# Antibody substitutions against a bacterial nucleotidyltransferase domain-containing protein

Target sequence: MVKTKTEIRSIIEDSIRYLRNKISISSAYLFGSYASGTAGAWSDIDLAVFSRDADKMKIEDKAKLASELRLRCHTEVELHIFPQRALKEARTTNFYGYILKTGKKVF

Starting antibody Fv, numbered sequentially along each chain: VH: QVQLVQSGAEVKKPGASVKVSCKASGYTFISNDIHWVRQAPGQGLEWMGEIDREIGLTNYNEKFKSRVTMTRDTSTSTVYMELSSLRSEDTAVYYCARPYILVGFGLWGQGTTVTVSS VL: DIQMTQSPSSLSASVGDRVTITCRASQGVDLFTAWYQQKPGKAPKLLIYSDDRLFTGVPSRFSGSGSGTDFTFTISSLQPEDIATYYCQQEYNNIPTFGQGTKLEIK

Backbone model:
């Protein structure tokens, strides 16, 4: 089911409050179909988090945190954890550039 | 408690530059963005731009882009806004502000009055 | 760029009155609205964030609502200390824009 604006707000706020107790957050963006207004009934909520801690985390640590967030929010939040330096590495041709150009800054 | 403390009032001549500081004091939090908003006498609020105080990335309002420079000093938790080629219409109170989650500035500096007169 | 138009630009009301201020965006916005109170010589103070959420310490007589391009701020029972200028704020493409303000006076 497509999430309402109010539901998205609550999910984003809960996500940020949870994550900031676990990792540093330099900035966060809502991107993908919910940011563009094209979300369907089965769309995930795409949340990008840029963190100083990302380079210290193994792939399994990132996956564990993403799973914990889904349990907390009771919904399909697709968490993407990127290093803080990625903010300077954004290009029109890479994923970071797509997120920064099309995403909504939420933190 | 976290506060944003700005430098004191400035009086400048047309054509000069002004550099206003904004220092976070108290417990430091991890939000990186500091925004600058000005208010001319009797007028509304006008966004000037933002700086990420850790990595130094800036985003300027096109109106000010040719004249504004924002910088930071991470060792003192201070950001700076410099406006060059001042004109009388740059007379305003200049605020720094920190965004809250989503939309809204939850924390504001006390403001810095800049007066530009001959 | 979007433009924000507040209505009215000024108003005068009695203690106890219900006060309503509106804010219209020149085009549809994807993010939320904030509302500020500003008293002479003071920095703006955040009252409402994310359309309808009360900021910390804000009395419950203040509320916000709205959808699409039309947003409303309400004081349910005007108090003497509510004399101030009120501003709305939105974002589009991560650029903040403020309404021109509404000056509120007590009769």

Every structure here, and every gain, loss or lack of change, is a computational estimate rather than a measurement.

## The heavy-chain loops

Q: In the starting template, heavy-chain Asp52 grazes target Leu87 and heavy-chain Leu57 rests against it. What does Asp52Ser + Leu57Phe do?

A: Predicted binding is reduced. Neither new residue keeps a steady contact, and heavy-chain Ile55 loses its backbone hydrogen bond to target Lys88. The ring may fit this patch less well than leucine.

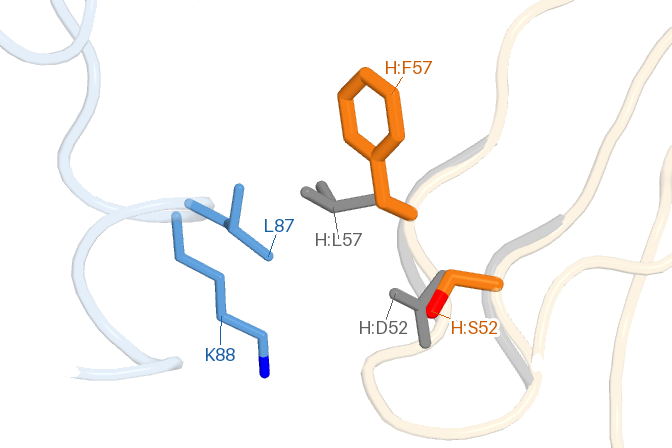
Heavy-chain Asp52Ser + Leu57Phe near target Leu87 and Lys88, with old side chains gray, new ones orange and target residues blue. Throughout, dashed lines are the polar contacts of just the one model drawn; a bond that most other predictions lack is treated as absent in the text.

Q: Heavy-chain Asn32 skims target Ser26 and Gln84, while heavy-chain Leu102 nestles among target Arg9, Ile12, Glu13 and Val106. How does Asn32Phe + Leu102Phe fare?

A: Predicted binding is greatly reduced. Phe32 finds no lasting partner. Phe102 keeps a backbone hydrogen bond to target Val106 but loses Glu13, perhaps because a rigid ring settles differently into the pocket.

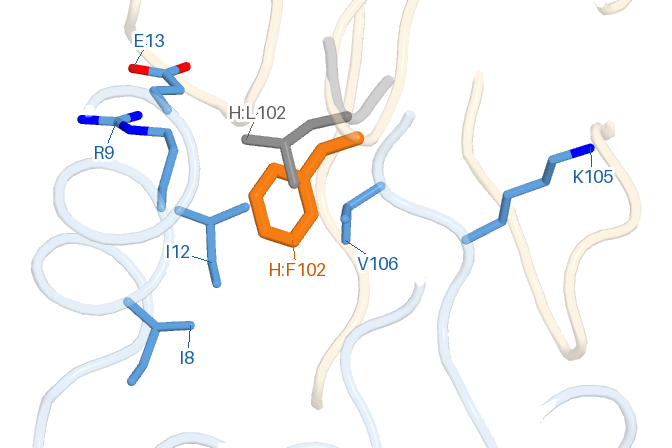
Heavy-chain Leu102Phe among target Arg9, Ile12, Glu13 and Val106.

Q: Heavy-chain Ser31 brushes target Phe107, and heavy-chain Glu54 forms a salt bridge with target Arg52 and a hydrogen bond with Gln84. What follows from Ser31Gly + Glu54Arg?

A: Predicted binding is essentially unchanged, and the template stays. Arg54 lies against both target residues, putting like charges together. New hydrogen bonds from heavy-chain Asn32 to target Ser26 and Gln84 may offset the lost bridge.

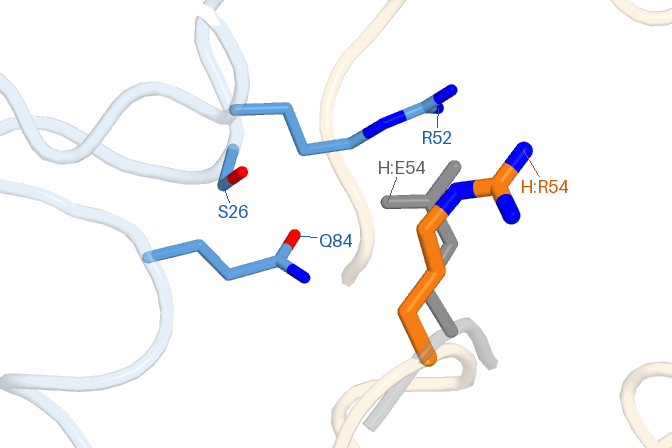
Heavy-chain Glu54Arg beside target Ser26, Arg52 and Gln84.

## The light-chain face and neighboring heavy-chain loops

Q: Light-chain Leu31 leans on target Lys104, and light-chain Asp51 pairs with target Lys5. What about Leu31Pro + Asp51Tyr?

A: This variant has reduced predicted binding. Pro31 shifts to target Lys5, and Tyr51 hydrogen-bonds to target Thr6. A neutral hydrogen bond probably cannot replace the lost charge pair.

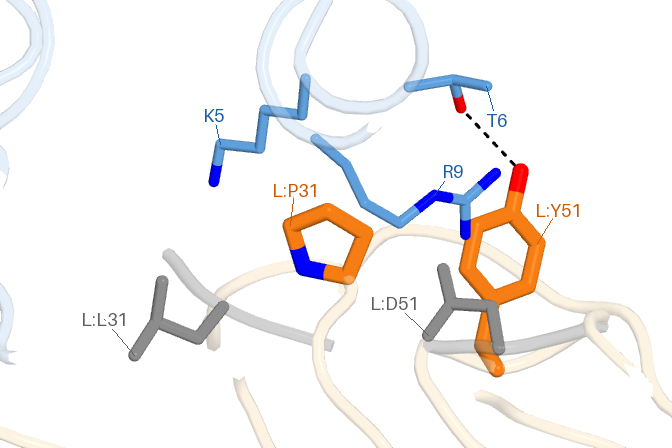
Light-chain Leu31Pro + Asp51Tyr near target Lys5, Thr6 and Arg9, with the old binder overlaid on the new pose.

Q: Heavy-chain Leu102 occupies the pocket by target Ile12, and light-chain Ser50 lies against target Arg9 with a backbone hydrogen bond. What happens with heavy-chain Leu102Tyr + light-chain Ser50Glu?

A: Predicted binding is sharply reduced, and the complex cannot be modelled reliably. Both larger side chains could crowd target Arg9, despite glutamate's complementary charge.

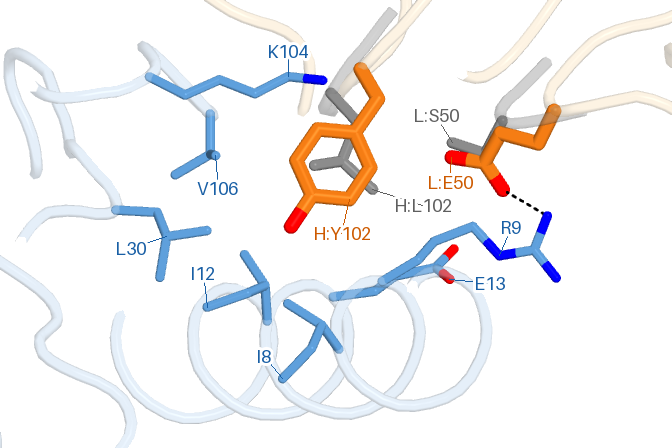
Heavy-chain Leu102Tyr + light-chain Ser50Glu around target Arg9, Ile12, Glu13 and Val106.

Q: Heavy-chain Leu57 contacts target Leu87, while light-chain Asn94 hydrogen-bonds to the backbone of target Gly103 and Lys105. How does heavy-chain Leu57Thr + light-chain Asn94Gly compare?

A: Predicted binding is much reduced, with no dependable pose. Glycine has no amide side chain for those bonds and threonine offers less nonpolar surface, so either could contribute.

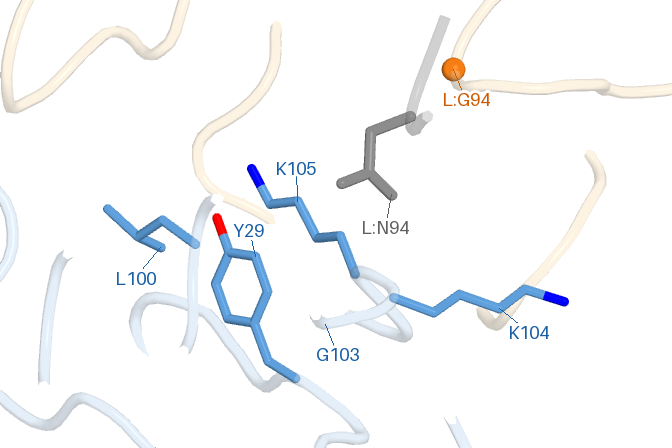
Light-chain Asn94Gly near target Gly103, Lys104 and Lys105.

Q: Heavy-chain Asn32 sits lightly by target Ser26 and Gln84, as light-chain framework Tyr49 does by target Glu13 and Arg17. What does heavy-chain Asn32Tyr + light-chain Tyr49His bring?

A: It brings greatly reduced predicted binding. Tyr32 hydrogen-bonds to target Arg20 and meets Phe107, His49 only grazes target Glu13, and light-chain Asn94 loses its packing against target Lys105. These contacts do not explain so large a drop.

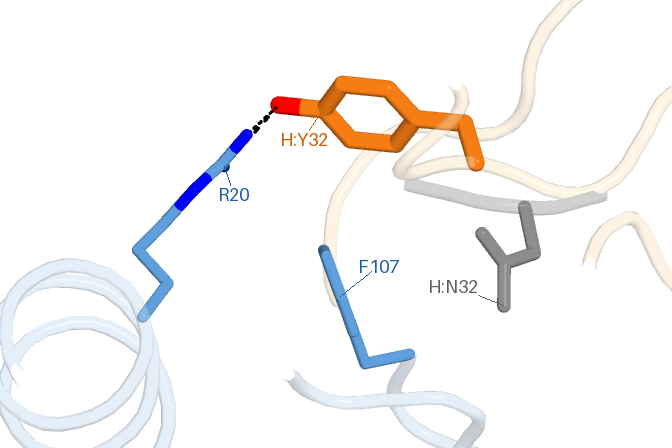
Heavy-chain Asn32Tyr beside target Arg20 and Phe107, with the old binder overlaid on the new pose.

Q: Heavy-chain Asp52 just reaches target Leu87, and light-chain Phe32 covers target Lys5 and Arg9. What comes of heavy-chain Asp52Ile + light-chain Phe32His?

A: Predicted binding is severely reduced, and the pose is uncertain. The smaller, more polar histidine may cover the carbon stems of those basic residues poorly, though isoleucine could also be responsible.

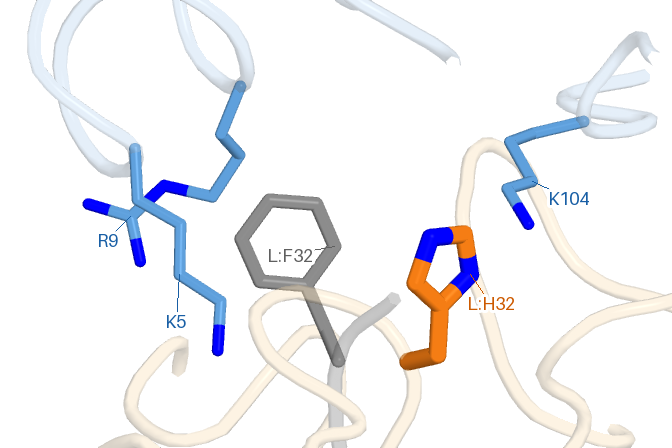
Light-chain Phe32His near target Lys5, Arg9 and Lys104, overlaid on the template's pose.

Q: Heavy-chain Glu54 and light-chain Asp51 form salt bridges with target Arg52 and Lys5, respectively. What is the effect of heavy-chain Glu54Leu + light-chain Asp51Tyr?

A: Predicted binding is greatly reduced. Leu54 only rests on target Gln84, and Tyr51 skims target Thr6 and Arg9. Light-chain Asp30 picks up target Lys5, apparently too little to offset two lost bridges and looser light-chain packing.

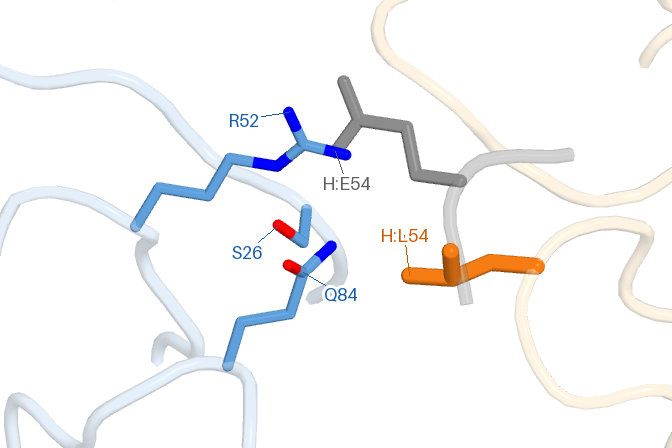
Heavy-chain Glu54Leu near target Ser26, Arg52 and Gln84.

## CDR-H3 and the surrounding contacts

Q: Heavy-chain Ile55 sits against target Gln84, Leu87 and Lys88, and heavy-chain Ile101 against target Glu13, Ile16, Arg17 and Phe107. How does Ile55Leu + Ile101Pro do?

A: Predicted binding is reduced. Leu55 keeps its packing but loses a backbone hydrogen bond to target Lys88. Pro101 makes no steady contact and may distort the loop, since heavy-chain Leu102 also loses its backbone bond to target Val106.

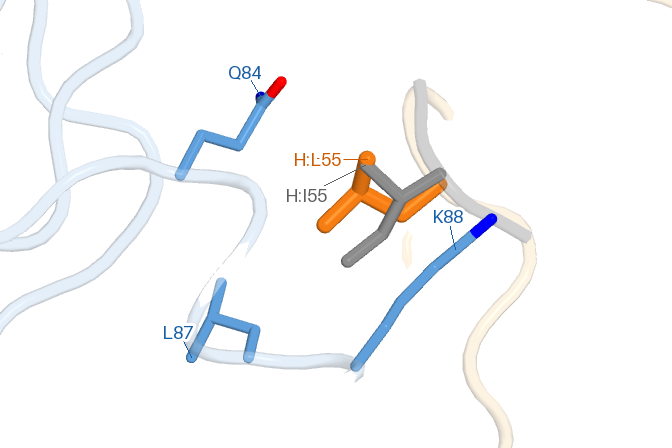
Heavy-chain Ile55Leu against target Gln84, Leu87 and Lys88.

Q: Heavy-chain Ile101 covers target Ile16 and Phe107, and light-chain Asn94 holds the backbone of target Gly103 and Lys105. What results from heavy-chain Ile101Val + light-chain Asn94Phe?

A: The result is sharply reduced predicted binding and no trustworthy pose. Valine may underfill the nonpolar patch, while phenylalanine adds bulk and cannot make the amide's hydrogen bonds.

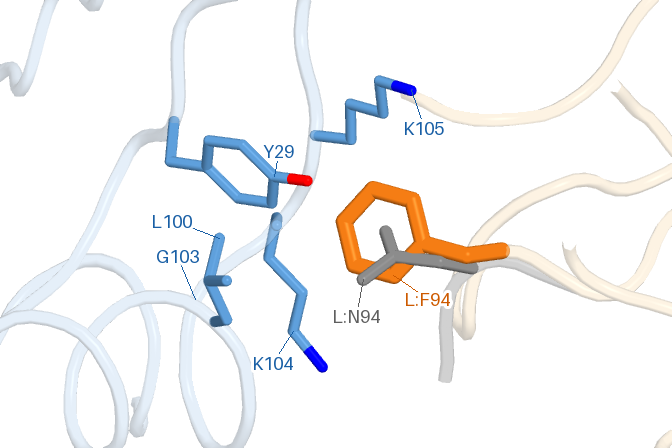
Light-chain Asn94Phe near target Gly103 and Lys105, overlaid on the template's pose.

Q: Light-chain Phe32 lies over target Lys5 and Arg9, and light-chain Tyr49 brushes target Glu13 and Arg17. What does Phe32Tyr + Tyr49Lys change?

A: Predicted binding is improved, and this variant becomes the template. Tyr32 keeps the ring's packing and adds hydrogen bonds to the backbone of target Lys5 and Arg9. Lys49 forms a salt bridge with target Glu13, despite nearby Arg17. Either addition could account for the gain.

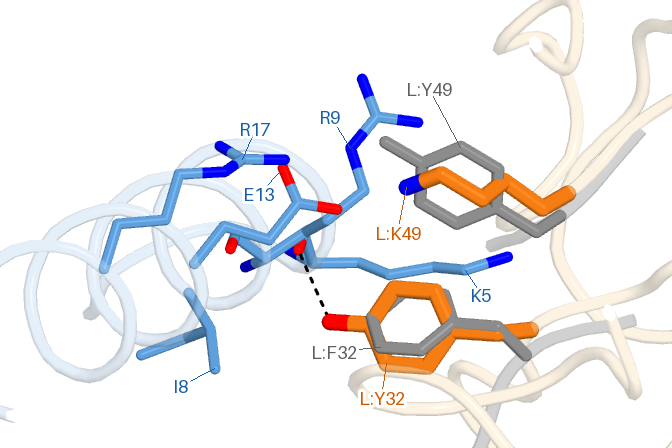
Light-chain Phe32Tyr + Tyr49Lys facing target Lys5, Arg9, Glu13 and Arg17.

Q: Heavy-chain Asn32 grazes target Ser26 and Gln84, and light-chain Leu31 now has a backbone hydrogen bond to target Lys5. What about heavy-chain Asn32Asp + light-chain Leu31Pro?

A: Predicted binding is greatly reduced. Pro31 keeps that bond, and Asp32 makes only faint contacts, including target Arg52. The contacts leave the loss unexplained.

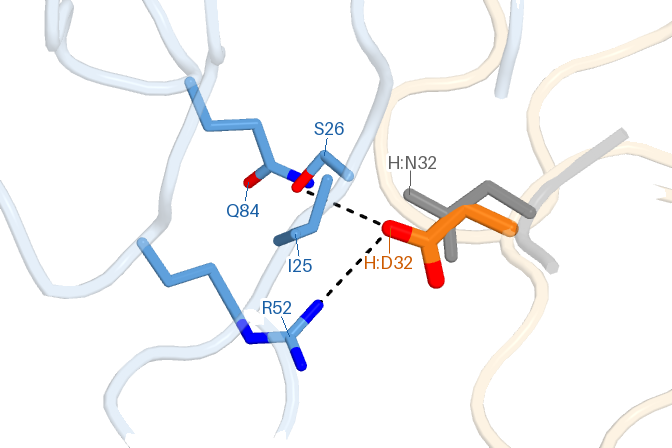
Heavy-chain Asn32Asp near target Ile25, Ser26, Arg52 and Gln84.

Q: Heavy-chain Leu57 now only skims target Leu87, while heavy-chain Leu102 fits among target Arg9, Ile12 and Val106. How does Leu57Met + Leu102Ser fare?

A: Predicted binding is much reduced, and no reliable pose emerges. Small, polar serine probably leaves the pocket underfilled, although methionine's share is unknown.

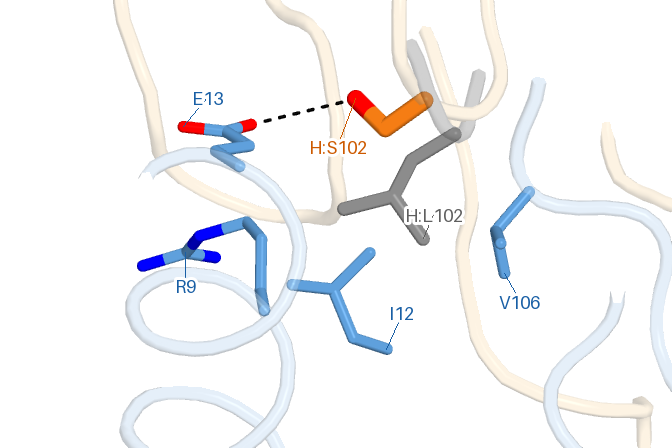
Heavy-chain Leu102Ser near target Arg9, Ile12, Glu13 and Val106.

## CDR-H2 and the light-chain loops

Q: Heavy-chain Asp52 now brushes target Ser26, and heavy-chain Ile55 contacts target Gln84, Leu87 and Lys88. What does Asp52Asn + Ile55Val do?

A: Predicted binding is improved, so both substitutions join the template. Asn52 hydrogen-bonds to the backbone of target Ser26, and Val55 keeps isoleucine's contacts. Heavy-chain Asn32 and Glu54 gain hydrogen bonds to target Ile25 and Ser26, respectively. Unlike aspartate, asparagine can donate a side-chain hydrogen bond, which may seed this network.

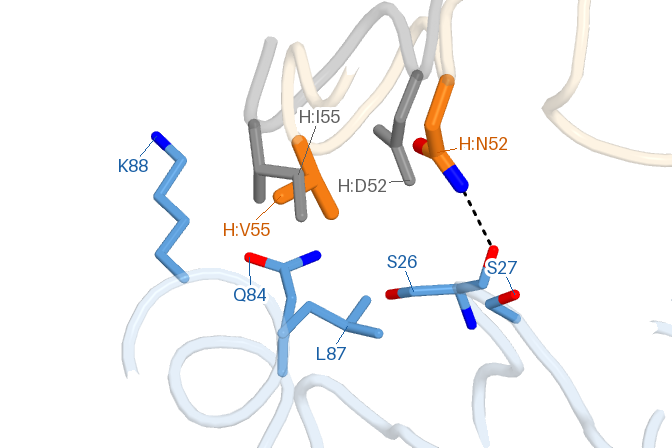
Heavy-chain Asp52Asn + Ile55Val near target Ser26, Gln84, Leu87 and Lys88.

Q: Light-chain Lys49 pairs with target Glu13, and light-chain Asn94 bonds to the backbone of target Gly103 and Lys105. What follows from Lys49Tyr + Asn94Gln?

A: Reduced predicted binding follows. Tyr49 trades the salt bridge for a hydrogen bond and packing. The longer Gln94 bonds to the backbone of target Leu100 and Gly103, missing Lys105. Both shifts may cost something.

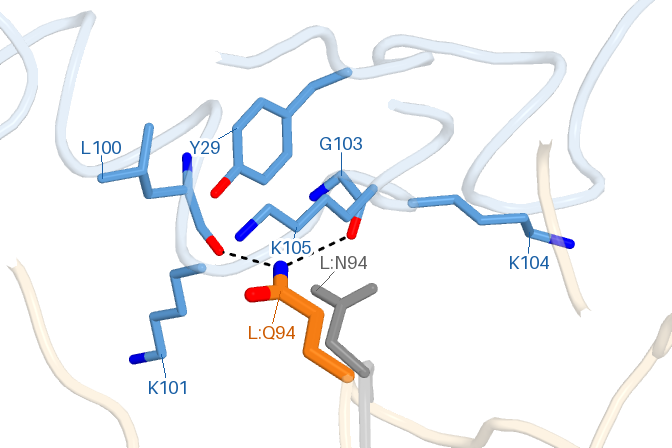
Light-chain Asn94Gln near target Leu100, Gly103 and Lys105.

Q: Heavy-chain Ser31 lightly meets target Phe107, and light-chain Asp51 pairs with target Lys5. How does heavy-chain Ser31Leu + light-chain Asp51Tyr compare?

A: Predicted binding is greatly reduced. Leu31 of the heavy chain settles against target Phe107, but Tyr51 only grazes target Thr6 and Arg9. Every variant carrying Asp51Tyr loses ground, suggesting that the salt bridge matters.

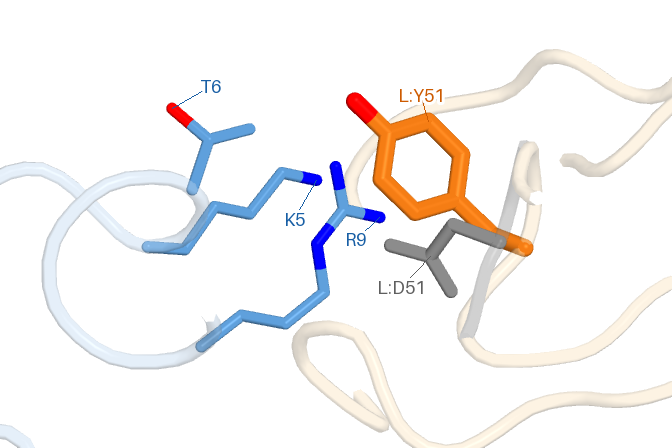
Light-chain Asp51Tyr near target Lys5, Thr6 and Arg9.

Q: Light-chain Leu31 contacts target Lys5 and Lys104, and light-chain Ser50 lies against target Arg9. What happens with Leu31Ser + Ser50Lys?

A: Predicted binding is severely reduced, without a dependable pose. Serine offers less packing surface, and lysine may crowd or repel target Arg9. Since glutamate here also accompanied a large loss, size may matter more than charge.

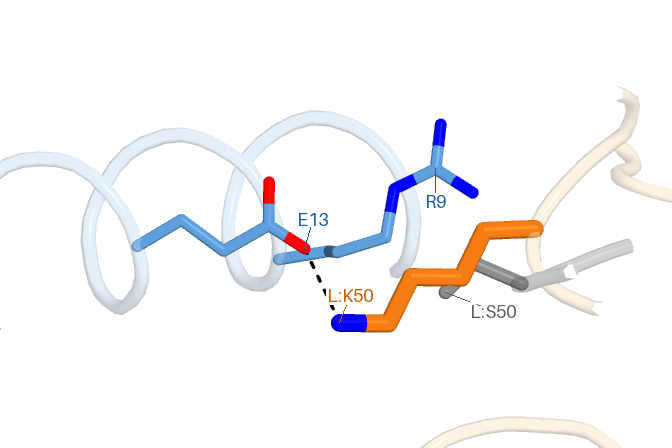
Light-chain Ser50Lys near target Arg9 and Glu13.

## The whole interface

The best design by predicted binding carries light-chain Phe32Tyr + Tyr49Lys and heavy-chain Asp52Asn + Ile55Val, and its interface is modelled with confidence.

Final sequence: VH: QVQLVQSGAEVKKPGASVKVSCKASGYTFISNDIHWVRQAPGQGLEWMGEINREVGLTNYNEKFKSRVTMTRDTSTSTVYMELSSLRSEDTAVYYCARPYILVGFGLWGQGTTVTVSS VL: DIQMTQSPSSLSASVGDRVTITCRASQGVDLYTAWYQQKPGKAPKLLIKSDDRLFTGVPSRFSGSGSGTDFTFTISSLQPEDIATYYCQQEYNNIPTFGQGTKLEIK

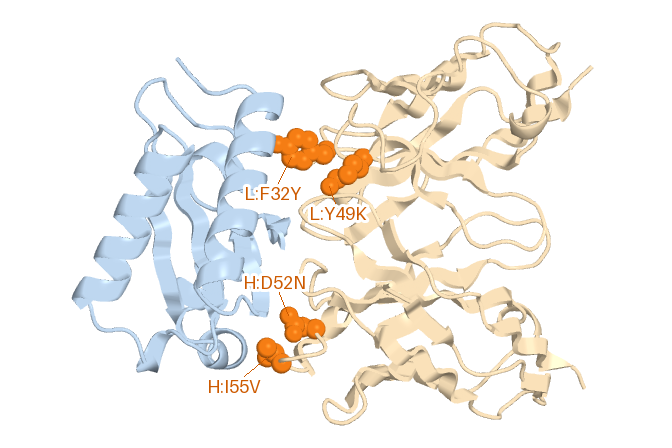
The final complex, with the target pale blue, the binder pale orange and side chains that differ from the start as orange spheres.

Because substitutions came in pairs, preferences at single positions remain inferences. The predictions favor branched nonpolar side chains at heavy-chain Ile101 and Leu102, against target Ile12, Ile16, Val106 and Phe107, and at heavy-chain Val55, against target Leu87. They favor short amides at heavy-chain Asn32 and Asn52 and light-chain Asn94, which bond to exposed target backbone. Light-chain Tyr32 supplies both packing and hydrogen bonds at target Lys5 and Arg9.

The largely basic surface is met by acids: heavy-chain Asp33 and Glu50 at target Lys105, and light-chain Asp30, Asp51 and Asp52 at target Lys104, Lys5 and Arg9. Light-chain Lys49 complements target Glu13, while the charge at heavy-chain position 54 appears more negotiable.

The predictions argue against rings or serine at heavy-chain position 102, replacing heavy-chain Asn32 or light-chain Asn94, proline at heavy-chain position 101 or light-chain position 31, long charged side chains at light-chain position 50, and tyrosine in place of light-chain Asp51.